A glutamate at the end of a helix marked the binding site on the DNA replication protein DnaC from Betaproteobacteria, offering both its carboxylate and its backbone for hydrogen bonds. The binder was a nanobody of 121 residues, numbered here sequentially rather than by an antibody scheme. All structures and binding outcomes below were predictions, with no measured affinity behind them.

Target sequence: MMNNLTIEKLMQLKMPGMAAEFERQLATPSASDVPFEHRIRSLVDHELTLRDNRRLQLLLRKAALPQNASLENVDYRTVRGLDKSLFLSLGTLDWIRHHNNLVITGPTGTGKSWLACALAQQACREGLACHFIRVPDLIESFVVARGTASFVNRIRLLGKYDLLILDDWGIDSFNKRAQSDLLELIEHRFESSSVLITSQIPMTSWHATFDNKTVADALMDRIVHSSYQIQLSGESMRKSKAPGGKRSKREEKD

Starting nanobody: QVQLVESGGGLVQPGGSLRLSCAASGFTFPNEAMNWVRQPPGKGLEWVSGITWRGSLKTYADSVEGRFTIIRDNDKKMVYLQMTSLKTEDTAVYYCARYNFKRNQFEFDHEGQGTQVTVSS

Here is the predicted structure of the unmutated complex.
């Protein structure tokens, strides 16, 4: 039949979403009651939906997010220094398109990494490429990349993400090579992409993690250029269990 | 020449419904998150609702959550605000706006003249 040939041609054109919707319409007697223009729209929309879902899964896989966090589940009731208006605005993701940076600081257990993952998940849903990496692992990957003559390729790969999340910044002091490698990465991405940095150390203390003040100044100038800052407090997580209140959902200790 | 043209306002009784529309031109609309802001009589602008450029996230101010729904149609370059269960406190001029990250602060670029919503008995 001509319908089988059409389905085969749609598959040859790599349009399995249109093919599946066409089969569905053929199997549904009431589908013929829908105007032709709307039926064509359904074919196209189903294919676009399928492609968007595949793209989203690839983006989420490459993002390597350690937590399944979403912006819909952010706890704003726990007092932890999270400005709701600011964070809702960051959730529109325009700061990523404008290549602004975000710094989230606060003690362990205030949800820094969870919030970062929630923003990245949303960015992936909006079609942006994201990647999450802990700073110690990033530094180790630079050591490996230099040992295999692939440092330039590593920087280029990390330069392609719209949002790069650098988790646990300043947990250890940076050696001289790590300082140089981090500066190279940040300079490569400067004004062309966004970084989100989480740290247990307030930004005023970051200078102490460098032994070269010139590199520290250059790096920090690029990070804080057009940056937004969230400073969380640790006491807030315990107050979410106050009488009459519900336990905070989805917030996770980092 | 960015243009945002709001419409659909009017006089409505408490508990009523309205649907505001915003027609956008002069920028790459599908790449921009869109917002509704309002200016109550004698007060400054307050944010009402926002929607990401693919629409995968919709956000609302506490005062309107559960009553208002933001919708976008990227093919038609339109943003809508479906308002239900309207209260007298919702009386304001409503604007659609883009988020503007000037001067290290969040600001709204509202380019249109707005549309008046009046909720009164």
């Amino acid at each position: 039949m001509m319908n089988n040939l059409t389905i085969e041609k749609l598959m040859q054109l790599k349009m399995p979403g249109m093919a599946a919707e066409f089969e569905r319409q053929l199997a549904t007697p009431s589908a013929s009651d829908v105007p032709f223009e709307h039926r064509i729209r359904s074919l196209v929309d189903h294919e676009l939906t399928l492609r968007d879902n595949r793209r989203l899964q690839l983006l989420l896989r490459k993002a390597a997010l350690p937590q399944n966090a979403s912006l819909e589940n952010v706890d704003y009731r726990t007092v932890r220094g999270l400005d709701k208006s600011l964070f809702l605005s960051l959730g529109t993701l325009d700061w990523i398109r404008h290549h602004n940076n975000l710094v989230i600081t606060g003690p362990t257990g205030t949800g820094k990494s969870w919030l970062a993952c929630a923003l990245a998940q949303q960015a992936c849903r909006e079609g942006l490429a994201c990647h999450f990496i802990r700073v110690p692992d990033l530094i180790e990957s630079f050591v490996v990349a230099r040992g295999t003559a692939s440092f330039v390729n590593r920087i280029r790969l990390l330069g392609k993400y719209d949002l790069l999340i650098l988790d646990d910044w300043g947990i250890d002091s940076f050696n001289k090579r790590a300082q140089s490698d981090l500066l190279e990465l940040i300079e490569h991405r400067f004004e062309s992409s966004s970084v989100l940095i989480t740290s247990q150390i307030p930004m005023t203390s970051w200078h102490a993690t460098f032994d070269n003040k010139t590199v520290a100044d250059a790096l920090m100038d690029r990070i804080v250029h057009s940056s937004y800052q969230i400073q969380l407090s640790g006491e807030s997580m315990r107050k979410s269990k106050a009488p009459g209140g519900k336990r905070s959902k989805r917030e996770e200790k980092d | 020449q960015v243009q945002l043209v709001e419409s659909g306002g009017g006089l409505v009784q408490p508990g009523g419904s309205l649907r505001l529309s915003c027609a956008a031109s002069g920028f790459t609309f599908p790449n921009e998150a869109m917002n509704w802001v309002r200016q109550p009589p004698g007060k400054g602008l307050e944010w009402v609702s926002g929607i990401t450029w693919r629409g995968s996230l919709k956000t609302y101010a506490d005062s309107v959550e559960g009553r208002f729904t933001i919708i976008r149609d990227n093919d038609k370059k339109m943003v809508y605000l479906q308002m239900t269960s309207l209260k007298t406190e919702d009386t304001a001029v409503y604007y659609c706006a883009r988020y503007n990250f000037k001067r290290n602060q969040f600001e709204f670029d509202h380019e249109g003249q707005g549309t008046q919503v009046t909720v009164s008995s």

That glutamate, target E126, was hydrogen-bonded by binder T52, W53, R54 and S56. Nearby, binder A33, W47, T59, Y99, F101 and F106 lay along the target stretch from L86 to W95. The starting nanobody was the first template, meaning the best design so far, from which each new design was made and against which it was judged.

The first design carried L57Q, and predicted affinity fell sharply. Binder L57 had rested against target L71, E72, G91 and Q122, whereas the variant could not be placed with confidence. A polar amide probably suited this partly nonpolar patch less well than leucine.

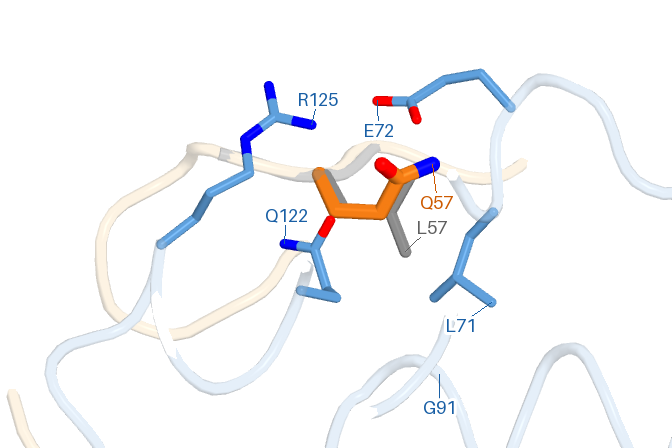
L57Q laid onto the template's pose near target L71, E72, G91 and Q122, with the old side chain gray, the new one orange and target residues blue. The close-ups each come from a single predicted structure, whose polar contacts are dashed; the text goes by what most predictions agree on, which may be fewer bonds.

With W53Y/F106I, predicted affinity fell far below the template's. Binder W53 had lain against target L93, R97, E126 and L128, and binder F106 against target L86, S89, L90 and Y228. Both side chains shrank, and no reliable pose emerged, so this design alone could not separate their effects.

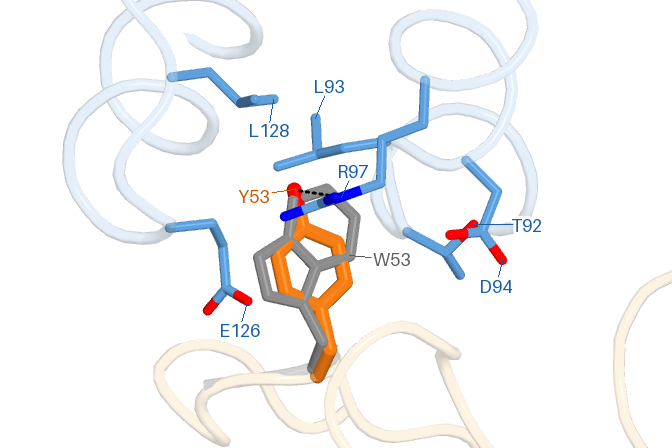
W53Y beside target L93, R97, E126 and L128.

A33V/G55R brought a large fall in predicted affinity. Binder A33 had sat against target T92, while binder G55 only grazed target E126. The variant's placement was uncertain; either larger side chain may have crowded the interface, or the loop may have needed glycine's backbone freedom.

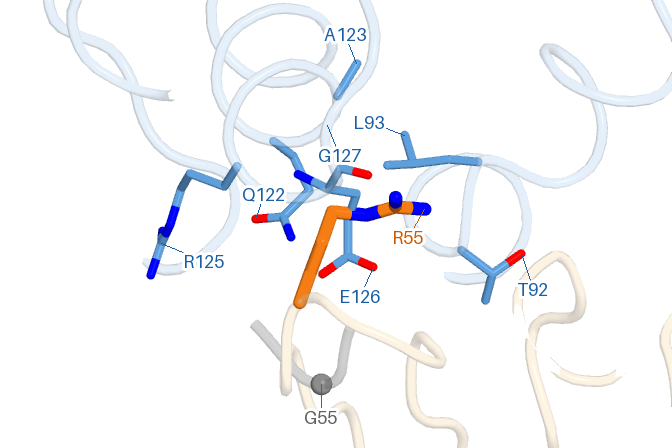
G55R superimposed on the template's pose, near target R125, E126 and G127.

Next came T52H, for which predicted affinity fell steeply. Binder T52 had fitted against target T92 and E126 and hydrogen-bonded to the latter. Histidine gave no dependable complex, perhaps because its ring could not reproduce that bond in a space suited to threonine.

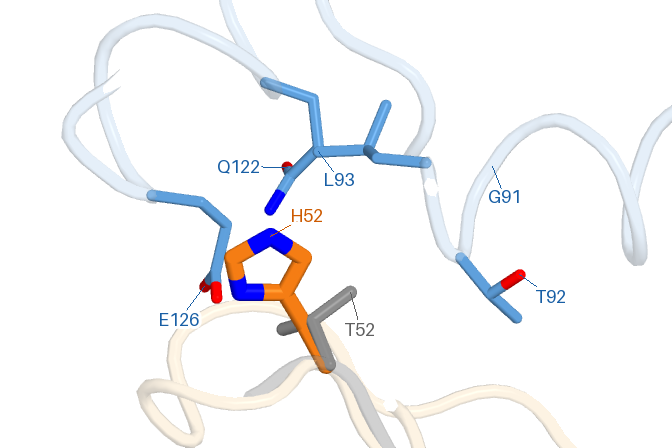
T52H laid onto the template's pose beside target T92 and E126.

W53N sent predicted affinity far down. The binder's indole had spanned target L93, R97, E126 and L128, a surface that a short, polar asparagine was unlikely to cover. The new contacts could not be read with confidence.

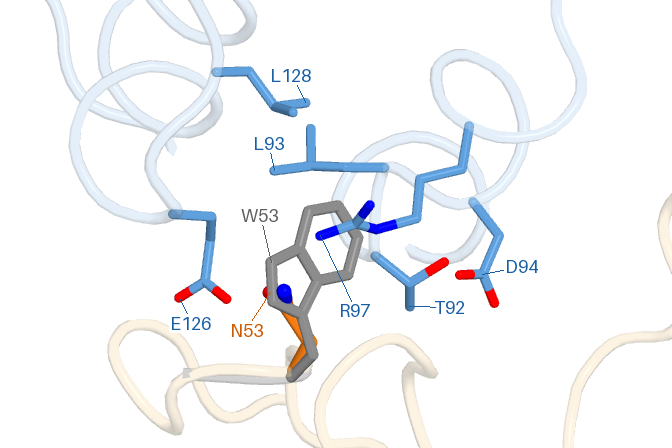
W53N overlaid on the template's pose among target L93, R97, E126 and L128.

For N31K/R54N, the fall in predicted affinity was large. Binder N31 had only brushed target D94 and R97; binder R54 had packed and hydrogen-bonded with target E126, despite the like charge of target R55 nearby. Lost packing at 54 or new repulsion at 31 could have contributed, but no trustworthy pose distinguished them.

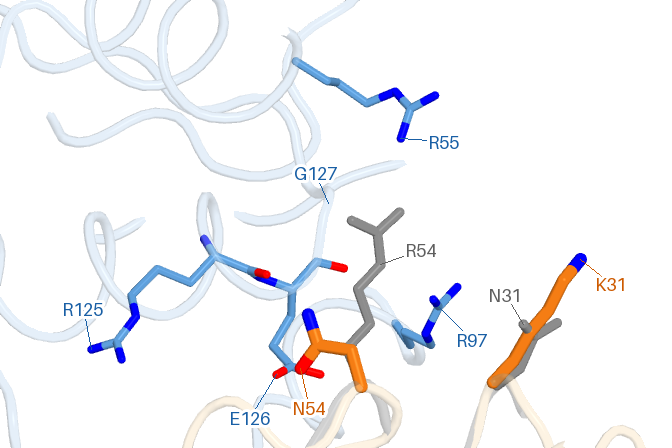
N31K/R54N placed on the template's pose, with target R55, R97 and E126.

The pair N31Y/A33R lowered predicted affinity greatly. Tyrosine replaced a binder residue at the rim, and arginine replaced the methyl group that met target T92. The binding mode was left unresolved. Crowding at 33 would fit both this design and A33V/G55R, although neither isolated that position.

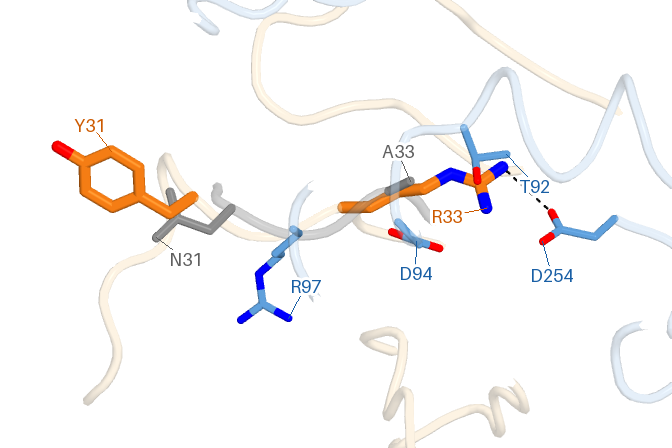
N31Y/A33R near target T92, D94 and R97.

F106I was then made alone, and predicted affinity rose sharply. Binder I106 kept phenylalanine's contacts with target S89 and Y228 but gave up target L86 and L90. Backbone hydrogen bonds appeared from binder A33 to target D94 and from binder Q105 to target Y228, suggesting that the smaller side chain let the loops settle closer. This design became the template, and it pointed to W53Y as the likely liability in the earlier pair.

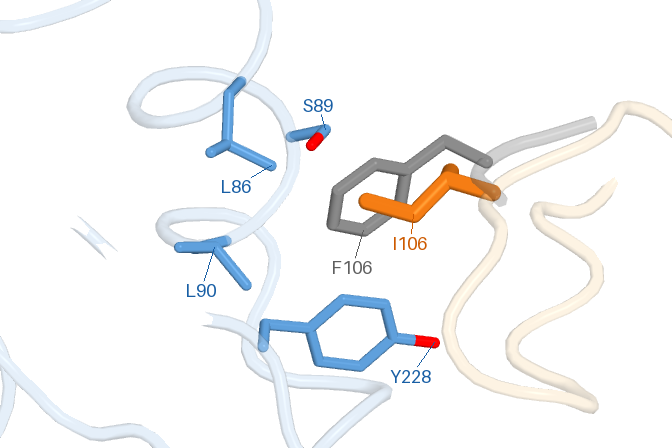
F106I beside target L86, S89, L90 and Y228.

Predicted affinity rose when E32R was added. Binder E32 had made only marginal contact with target D94, another acid. Arginine packed against that aspartate and formed a salt bridge, which plausibly outweighed the loss of a contact between binder W53 and the same residue. The template now carried E32R/F106I.

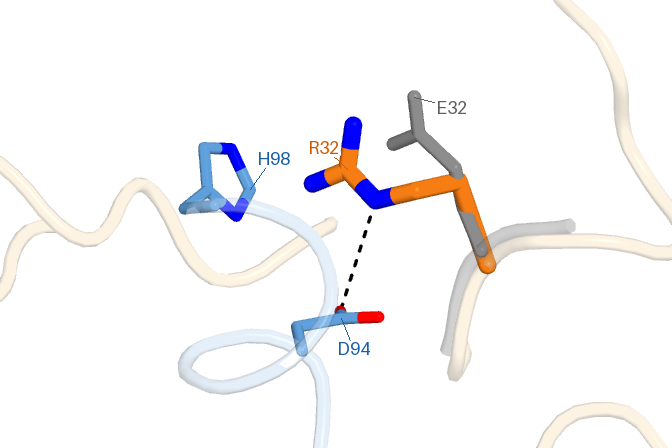
E32R with target D94 and H98.

W53Y/F101Y produced a steep fall in predicted affinity. Binder F101 had nestled among target S89, L90, D94, W95, H98 and Y228, where an added hydroxyl might have been hard to accommodate. No convincing pose was found, however, and the already suspect replacement of binder W53 could have accounted for the result.

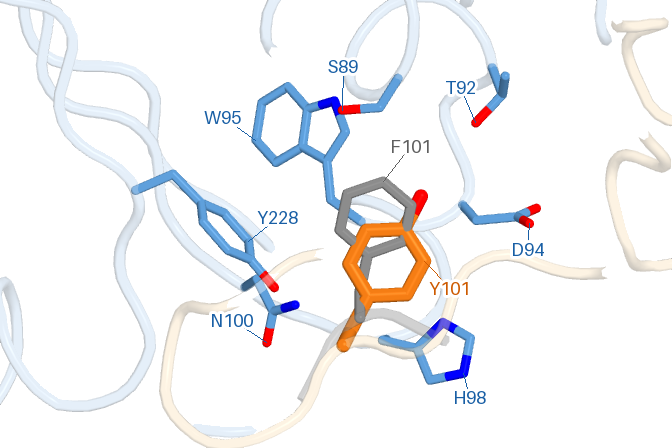
F101Y among target S89, D94, W95, H98 and Y228.

W53N was tried on the current template, and predicted affinity again fell a long way. Binder N53 retained packing and a backbone hydrogen bond with target E126 but no longer reached target L93, R97 or L128; binder R103 also left target S226. The backbone bond apparently could not make up for the missing indole.

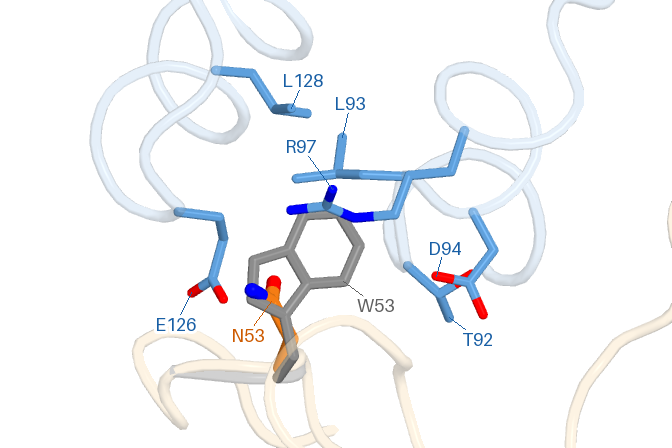
W53N beside target L93, R97, E126 and L128.

N31K alone left predicted affinity about level. Like asparagine, the binder's lysine leaned on target R97, though now with like charges close together. Contacts from binder F101 to target L90 and binder R103 to target S226 disappeared. The template was kept, and this tolerance made R54N the likelier cause of the earlier N31K/R54N result, albeit on a different template.

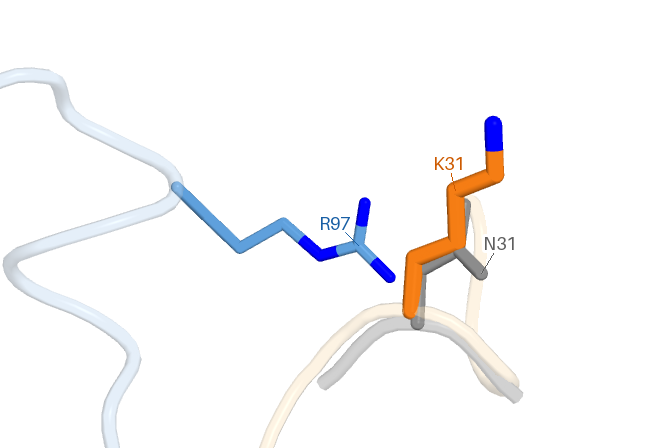
N31K next to target R97.

With T52I, predicted affinity fell heavily. Binder I52 still touched target T92 and E126 and added target L93 and Q122, but lacked the hydroxyl that had bonded to the glutamate. Binder S56 lost its backbone bond to target E126 too, and binder F101 and R103 lost some packing. Added nonpolar contact seemed a poor exchange for these hydrogen bonds.

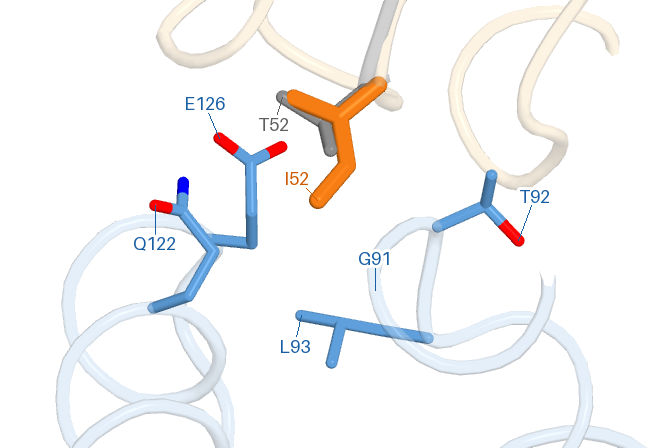
T52I among target T92, L93, Q122 and E126.

The design S56V/K102L showed a fall in predicted affinity. Binder V56 packed against target R125 and E126 but forfeited serine's hydrogen bonds to target Q122 and E126. Binder L102 preserved lysine's backbone bond to target Y228, while binder R103 slipped off target S226. Losing the serine was the more plausible cause, though it was not tested alone.

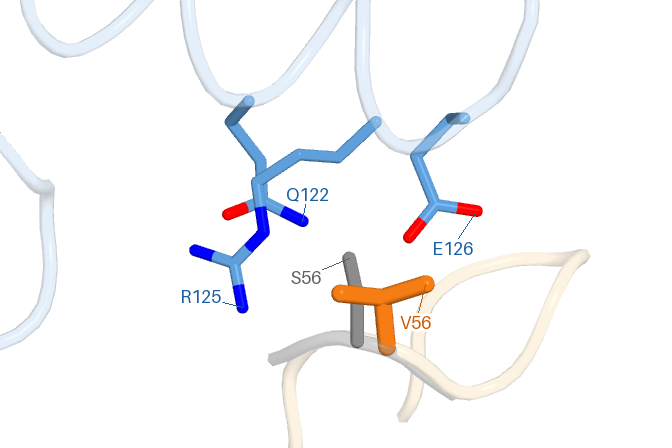
S56V beside target Q122, R125 and E126.

A large fall in predicted affinity followed T52N. The binder's threonine had met target T92 and bonded to target E126, whereas the asparagine variant had no well-defined placement. Taken with histidine and isoleucine, this suggested that neither polarity nor branching sufficed, and that the position needed a compact side chain with a well-placed hydroxyl.

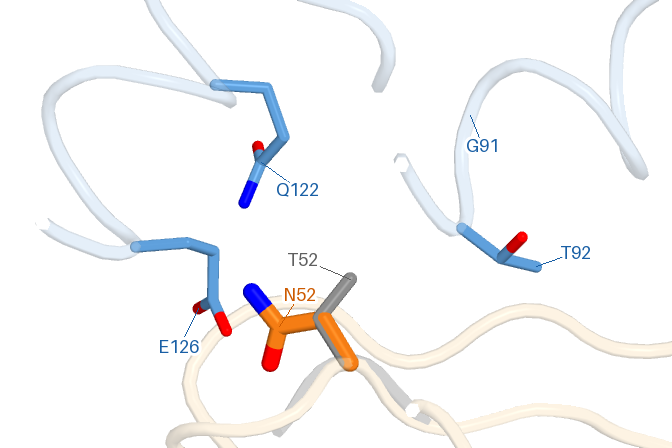
T52N laid onto the template's pose near target T92, Q122 and E126.

P30S/L57Y raised predicted affinity. Neither proline nor serine at binder position 30 made lasting contact with the target. Binder Y57 kept leucine's contacts with target L71, E72 and Q122 and reached target G91, which leucine no longer did in this template, while binder F101 lost target L90. The broad ring probably covered the patch better, though an indirect effect of P30S remained possible. Both mutations entered the template.

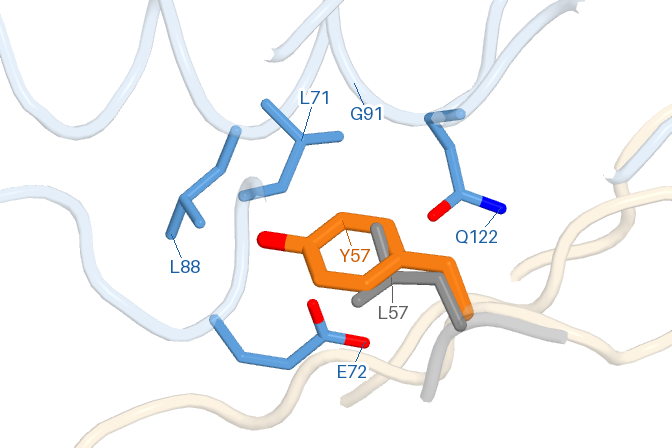
L57Y against target L71, E72, G91 and Q122.

After R103Q, predicted affinity was essentially unchanged. Binder R103 had rested on target H225 and S226, and glutamine made no persistent contact, so that packing appeared to contribute little. The template kept its arginine.

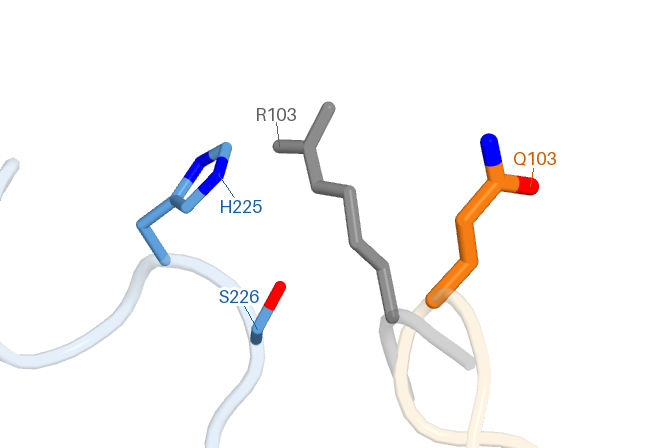
R103Q near target H225 and S226.

The best design overall was P30S/E32R/L57Y/F106I, with a confidently modelled interface and a predicted affinity far above that of the starting nanobody.

Final sequence: QVQLVESGGGLVQPGGSLRLSCAASGFTFSNRAMNWVRQPPGKGLEWVSGITWRGSYKTYADSVEGRFTIIRDNDKKMVYLQMTSLKTEDTAVYYCARYNFKRNQIEFDHEGQGTQVTVSS

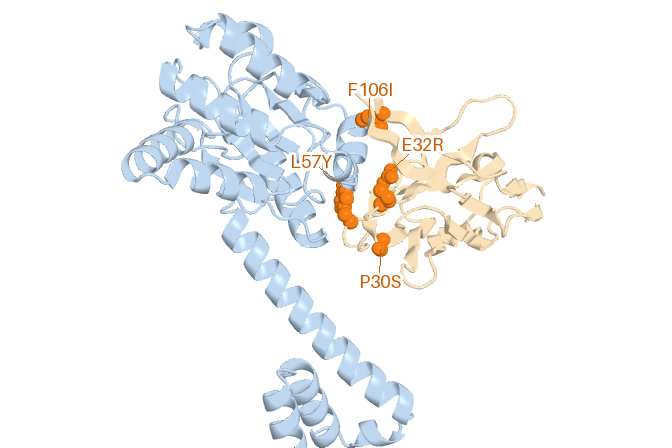
The whole final complex, with the target pale blue, the binder pale orange and the side chains that differ from the start as orange spheres.

The predictions favored a binder that surrounded target E126 with hydrogen bonds, using threonine at 52, tryptophan at 53, and probably arginine at 54 and serine at 56. The tryptophan also supplied a broad surface against target L93, R97 and L128. Beyond that core, they favored a positive side chain at binder 32 opposite target D94, isoleucine over phenylalanine at binder 106 beside target Y228, and a large, mostly nonpolar side chain at binder 57, with tyrosine doing best in the company of P30S. Binder A33, G55 and F101 looked worth keeping, though they were changed only in pairs, while binder 31 and 103 tolerated lysine and glutamine, respectively. The mutations to avoid, by these predictions, were those that shrank binder W53, put glutamine at 57, or removed the hydroxyls facing target E126.